# Mutating a minibinder against a DUF982 protein

The surface covered by this binder was a largely helical patch on the DUF982 domain-containing protein from the Rhizobium/Agrobacterium group. Leucine, tyrosine and methionine side chains lay there alongside charged arginines and glutamates.

Target sequence: MREITGGQHWKYPVTIRIGYGLPEAIRGPIEAIECLEQRWPRNAGLYFELALRRCDTAARRASSIEEAREMFMSAAIEAYVLV

Starting minibinder, 94 residues: SAIDAEIAKIRRLTEGVIADKKLTNKQKLVALQELEVMAIELLEKAKLTPSQRTELLSVKKFVRNNIEKTEEYIATGTGMDPADEAEKAAAAQQ

This is the structural model for those sequences.
């Protein structure tokens, strides 16, 4: 049985690069939450919070995971980390 | 109050999404839909004064109006920022 929470991946990963780090392929809501909470640039803006909310919902309820991807991409664009 | 701060946050974030030129209208739509969810949840779960309820309903309507405008932009291909133009060009090559 596939675990829905935390195990769901987006159809296409989102590649980001934070600071001088290596590019990272973020594959789903759980991975997104980890980078948003722990290493996101200090300029957390309006999409940062929306992405956290949406990714948290997707991770917890396995719903609307592709909408979470869109929100995460928006946060990544805002933070200038989208590759 | 915490409720007043939350209502003001929803309004401020909505205004920021509307003004953002770096996102496609599809990305803006998803953001606006999440903001509407935030407003609905606050209406359902918080103990609101009549004044707070009136203000929150006004904010929710503001969000809804912008969802409808954004849906119209997507449907008609108008109101595009550079991100929309790039997405349109990429889709046309599929």

The binder met this surface with its first two helices and the loop between them. All structures and outcomes below came from computation, and none was confirmed by experiment. Each variant was made from the template, meaning the best design so far, and compared with it. All mutations were in the binder.

## L23->E

Binder L23, in the loop, rested against target Y47 and S74. L23->E rendered the binder less potent in its predicted binding. The variant could not be placed reliably on the target, so its contacts were unknown, but a carboxylate would plausibly be costly to bury beside an aromatic ring. The starting design remained the template.

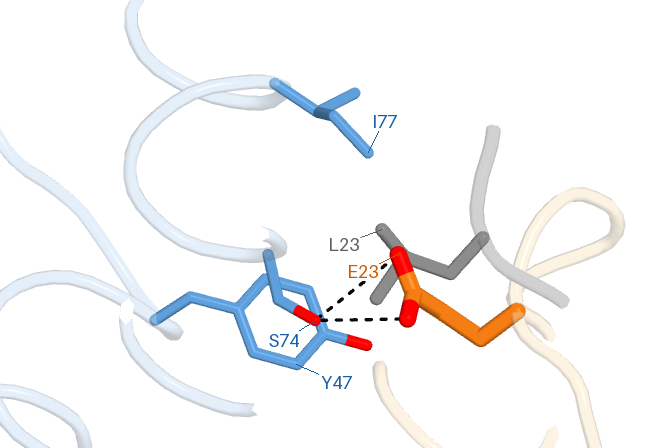
L23->E near target Y47, S74 and I77, with the old side chain in gray, the new one in orange and target residues in blue. These views use one predicted model apiece and draw its polar contacts as dashes; the text follows the consensus of the predictions, so the two can differ.

## L13->M

In the first helix, binder L13 touched target L46. What L13->M did, basically, was boost predicted binding by a large margin. Methionine kept the contact with target L46 and also reached L50, probably because its longer, unbranched chain could span both leucines. Elsewhere, binder K22 gained contact with target I77, while binder V17 lost target L46. This variant became the template.

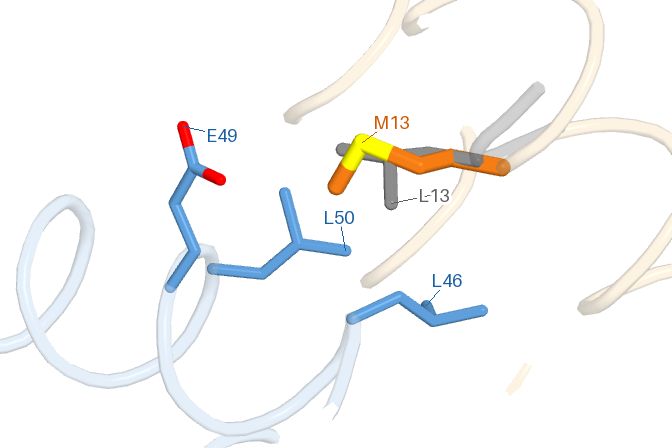
L13->M with target L46, E49 and L50.

## E34->Y

Binder E34, in the second helix, lay against target L50 and R53 and formed a salt bridge with the latter. For E34->Y, the computed binding verdict was strongly unfavorable. Tyrosine contacted target R53 and R54 and donated or accepted a hydrogen bond at T57, but the salt bridge was gone. Binder D20 also lost its hydrogen bond to target Y47, and binder V30 parted from target E67 and M71, suggesting that the bulky ring disturbed the wider fit.

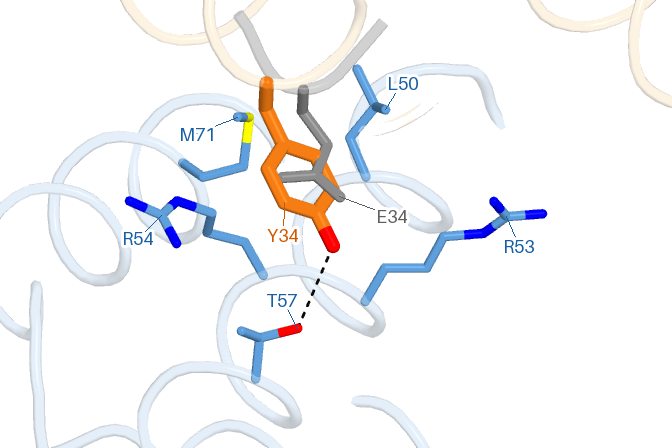
E34->Y with target L50, R53, R54, T57 and M71.

## K9->N

Binder K9, in the first helix, formed a salt bridge with target E49. K9->N rendered the binder less potent at binding in the prediction. Asparagine only grazed E49, presumably lacking both the length and the charge to pair with it. Lysine was kept.

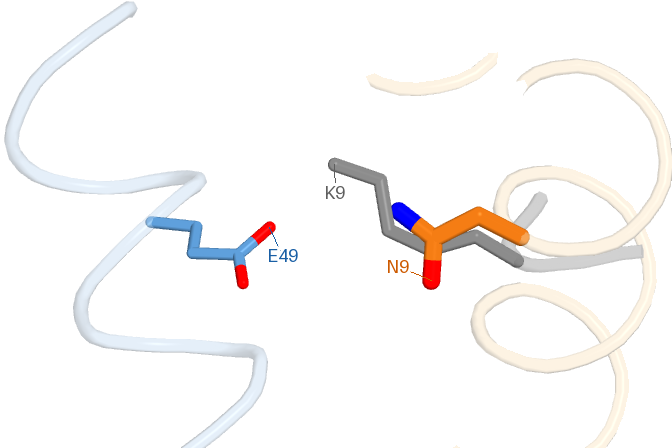
K9->N beside target E49.

## Q27->V

Early in the second helix, binder Q27 leaned on target E70. The basic effect of Q27->V was to reduce predicted binding sharply. Valine made only glancing contact with target E70, M71 and S74. Binder V17, K22 and L23 also lost their respective contacts with target Y47, I77 and S74. A short, nonpolar side chain seemed poorly suited to reaching an acidic partner.

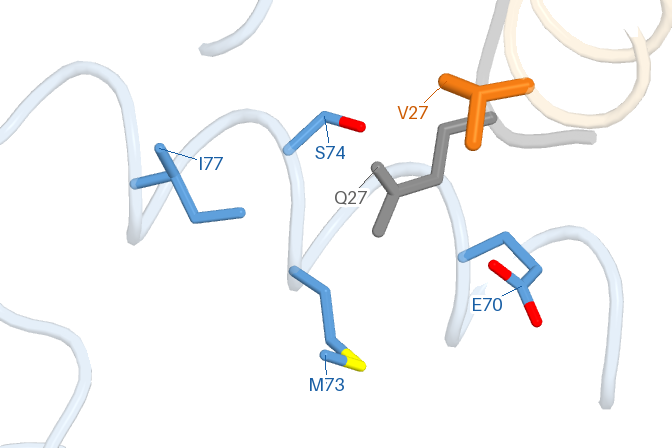
Q27->V with target E70, M73, S74 and I77.

## Q27->H

Q27->H put an imidazole ring in place of the same glutamine beside target E70. The predicted binding verdict was unfavorable. Histidine stayed against E70 and formed a hydrogen bond with it, which may explain why it cost less than valine. The contacts did not show why it fell below glutamine.

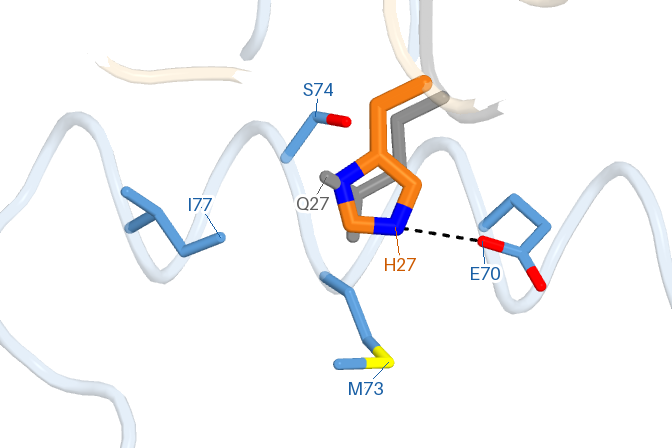
Q27->H with target E70, M73, S74 and I77.

## L23->Y

In the template, binder L23 touched target Y47, S74 and I77. L23->Y rendered the binder neither more nor less potent in modelled binding. Tyrosine preserved those contacts and added hydrogen bonds to the target backbone at S74 and E78, but binder D20 lost its hold on target Y47. The gains and losses may have cancelled, and leucine was retained.

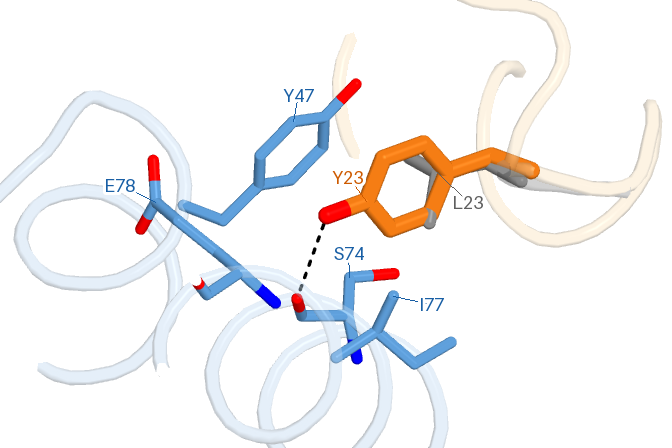
L23->Y with target Y47, S74, I77 and E78.

## K22->R + L23->R + E34->A

Binder K22 touched target I77 and hydrogen-bonded to target Y80. Binder L23 met target Y47, S74 and I77, while binder E34 met target L50 and paired with R53. What K22->R + L23->R + E34->A did, in essence, was reduce expected binding.

Binder R22 found no lasting partner, binder R23 touched target Y47 and bonded to the S74 backbone, and binder A34 scarcely reached the target. The salt bridges from binder E34 and E41 to target R53 disappeared, although binder E6 formed one. Weaker charge pairing may have contributed, but no single mutation could be blamed. None was kept.

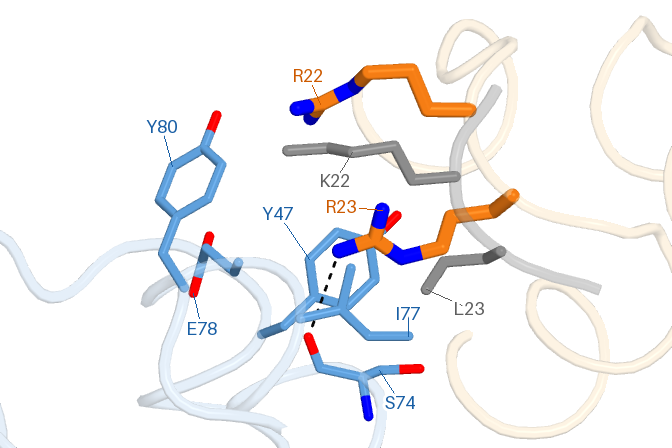
K22->R + L23->R with target Y47, S74, I77, E78 and Y80.

## D20->A

Binder D20, in the loop, sat against target Y47 and formed a hydrogen bond with it. For D20->A, the modelled binding verdict was strongly unfavorable. No dependable arrangement of the complex emerged. Alanine cannot make that side-chain bond, and the aspartate may also have helped shape the loop, so D20 stayed in the template.

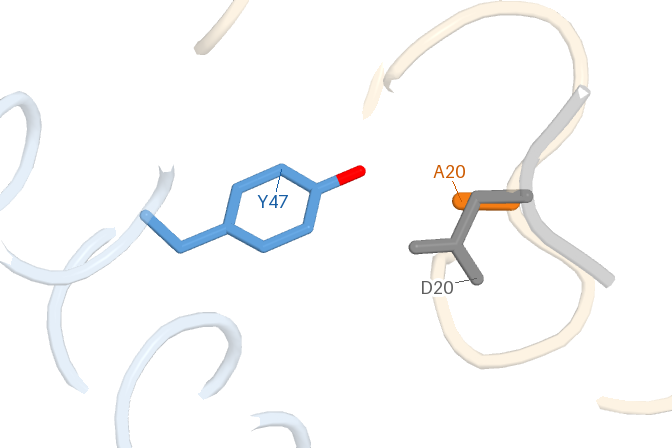
D20->A near target Y47, with the variant laid onto the template's pose.

## L23->I

L23->I exchanged the loop leucine, still against target Y47, S74 and I77, for its isomer. It rendered the binder more potent in predicted binding. Isoleucine contacted target Y47 and S74, while both it and binder K22 lacked the earlier contact with target I77. The contacts therefore did not explain the gain, though branching nearer the backbone might have steadied the loop. The new template carried L13->M + L23->I.

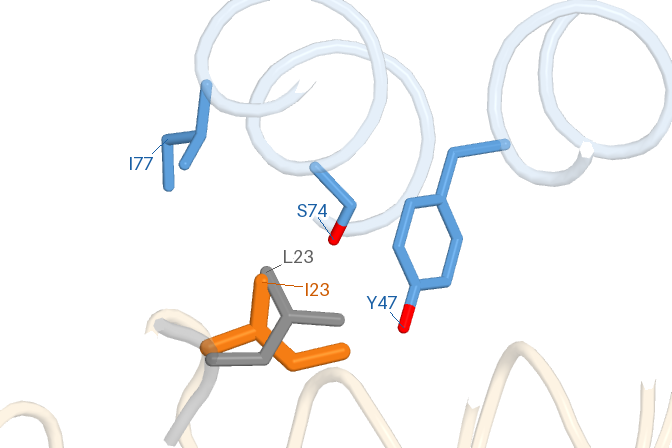
L23->I with target Y47, S74 and I77.

## Q27->N

In this template, binder Q27 both touched target E70 and hydrogen-bonded to it. What Q27->N did, basically, was reduce computed binding greatly. Asparagine merely brushed target E70 and S74. Since it offers the same amide on a chain one methylene shorter, insufficient reach was the likely cause.

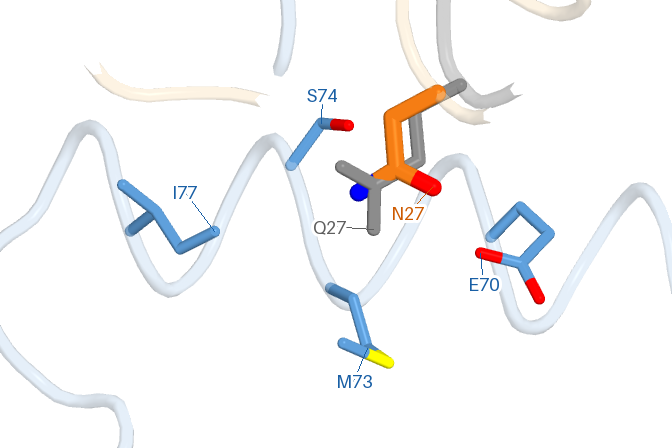
Q27->N with target E70, M73, S74 and I77.

## M13->A + E34->Q + L35->W

Binder M13 covered target L46 and L50, and binder L35, in the second helix, also met L50. Binder E34 touched target L50 and now formed salt bridges with both R53 and R54. For M13->A + E34->Q + L35->W, the predicted binding verdict was strongly unfavorable. The modelled complex was too uncertain to assign contacts. Lost hydrophobic packing, lost charge and crowding by tryptophan were all possible causes that this variant could not separate.

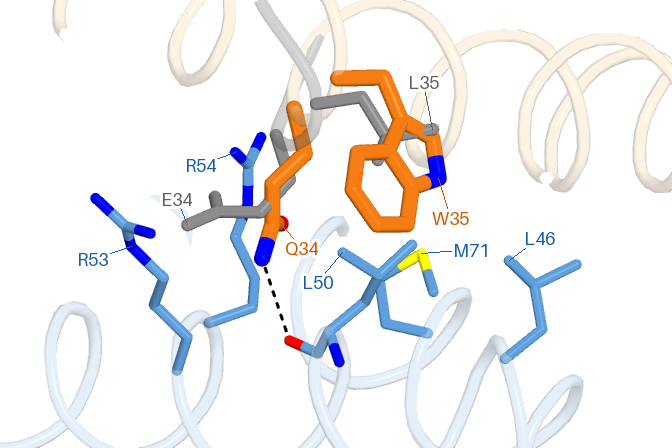
E34->Q + L35->W with target L46, L50, R53, R54 and M71.

## Q27->I

Q27->I placed a branched hydrocarbon where glutamine had hydrogen-bonded to target E70. It rendered the binder far less potent in predicted binding. Isoleucine still touched E70 but could not bond to it, and binder I23 lost contact with target S74. As with valine, a nonpolar side chain appeared to be a poor partner for the carboxylate.

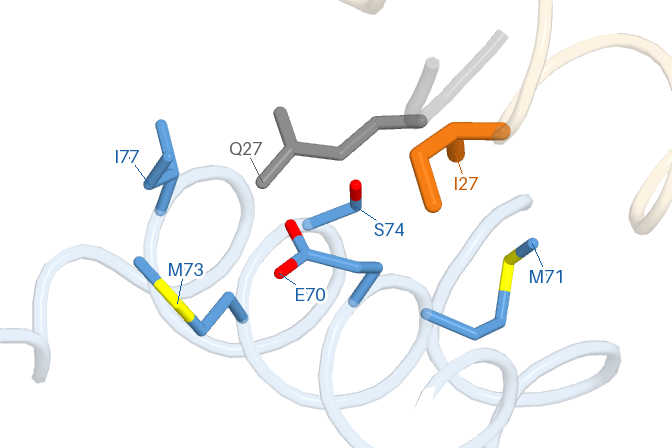
Q27->I with target E70, M71, M73, S74 and I77.

## M13->H + V17->F + L35->E

Binder M13 lay on target L46 and L50, binder V17 on target Y47, and binder L35 on target L50. The basic effect of M13->H + V17->F + L35->E was to reduce expected binding severely. The variant had no trustworthy placement on the target. Adding polarity, charge and bulk together may have disrupted the hydrophobic patch, although each mutation's share was unknown. The template was unchanged.

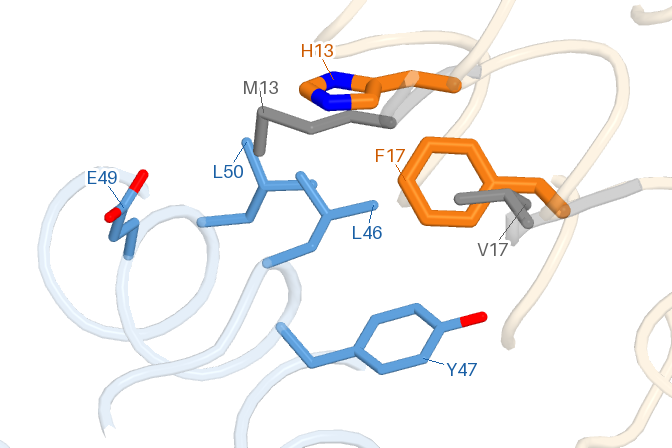
M13->H + V17->F with target L46, Y47, E49 and L50.

## E6->S

Binder E6, in the first helix, had no persistent contact with the target. For E6->S, the computed binding verdict was neutral. Serine also stayed clear of the target, consistent with a position that contributed little to this interface. Glutamate was retained.

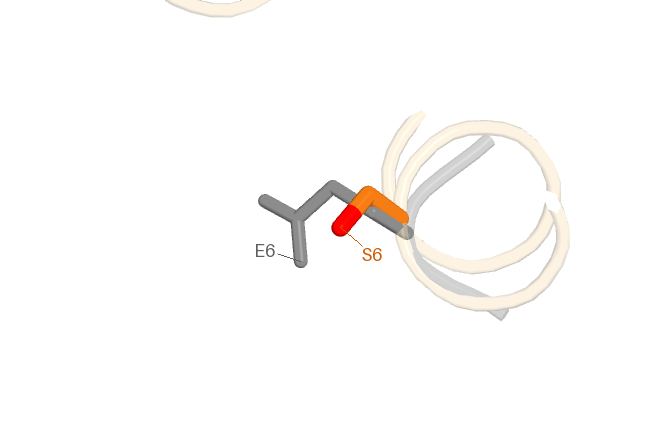
E6->S, with no target residue near enough to be drawn.

## Q27->K + L32->F + D81->S

Binder Q27 touched and hydrogen-bonded to target E70, whereas binder L32 in the second helix and D81 in a later loop had no regular target partners. Q27->K + L32->F + D81->S rendered the binder more potent in predicted binding.

Lysine formed a salt bridge with target E70 and lay against both E70 and M73, while binder F32 and S81 remained out of steady contact. Binder K22 and I23 gained contact with target I77, and binder D20 lost its hydrogen bond to target Y47. The long, positive lysine offered the most direct explanation, but it was never tested alone, and the other mutations could have acted through the fold. All three were carried forward.

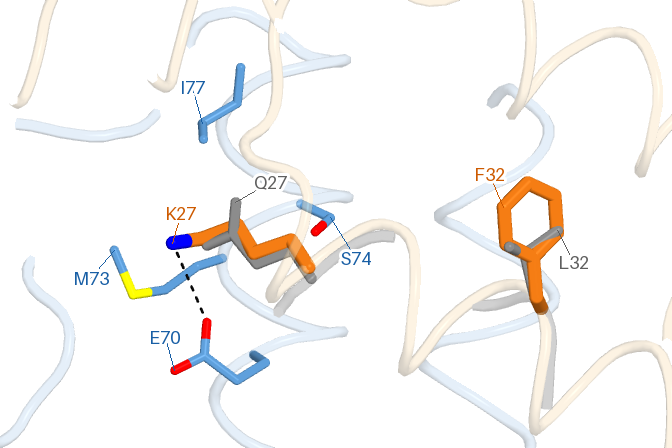
Q27->K + L32->F with target E70, M73, S74 and I77.

## L13->M + L23->I + Q27->K + L32->F + D81->S

The best design overall combined these mutations. Its predicted binding was far better than that of the start, and its interface was modelled with confidence.

Final sequence: SAIDAEIAKIRRMTEGVIADKKITNKKKLVAFQELEVMAIELLEKAKLTPSQRTELLSVKKFVRNNIEKTEEYIATGTGMSPADEAEKAAAAQQ

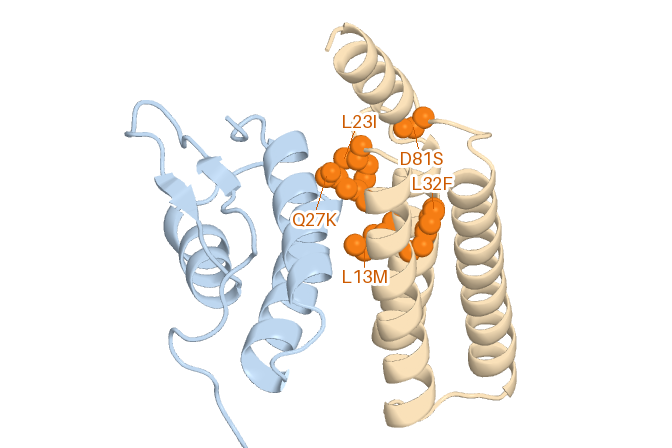
The whole final complex, with the target in pale blue, the binder in pale orange and side chains that differ from the start as orange spheres.

## What the target wanted from a binder

The predictions favored hydrophobic cover for target L46, Y47, L50 and M71, supplied by binder M13, V17, V30, A31 and L35. Methionine at position 13 was strongly preferred to leucine. In the binder's loop, the predictions favored aspartate at 20 beside target Y47 and isoleucine at 23, where tyrosine did about as well as leucine.

Around this patch they favored complementary charges: binder K9 opposite target E49, binder E34 opposite target R53 and R54, and binder E41 opposite R53. Target E70 was met by binder K26 and K27. Position 27 appeared to need a long, flexible hydrogen-bond donor, either glutamine or, in the combination tested, lysine.

The changes to avoid, according to the predictions, were short or nonpolar side chains at binder position 27 and, less severely, histidine there, along with asparagine at 9, alanine at 20 and tyrosine at 34. Every variant that put a charge at 23, removed the charge at 34, or replaced M13 and L35 together was also predicted to bind less well.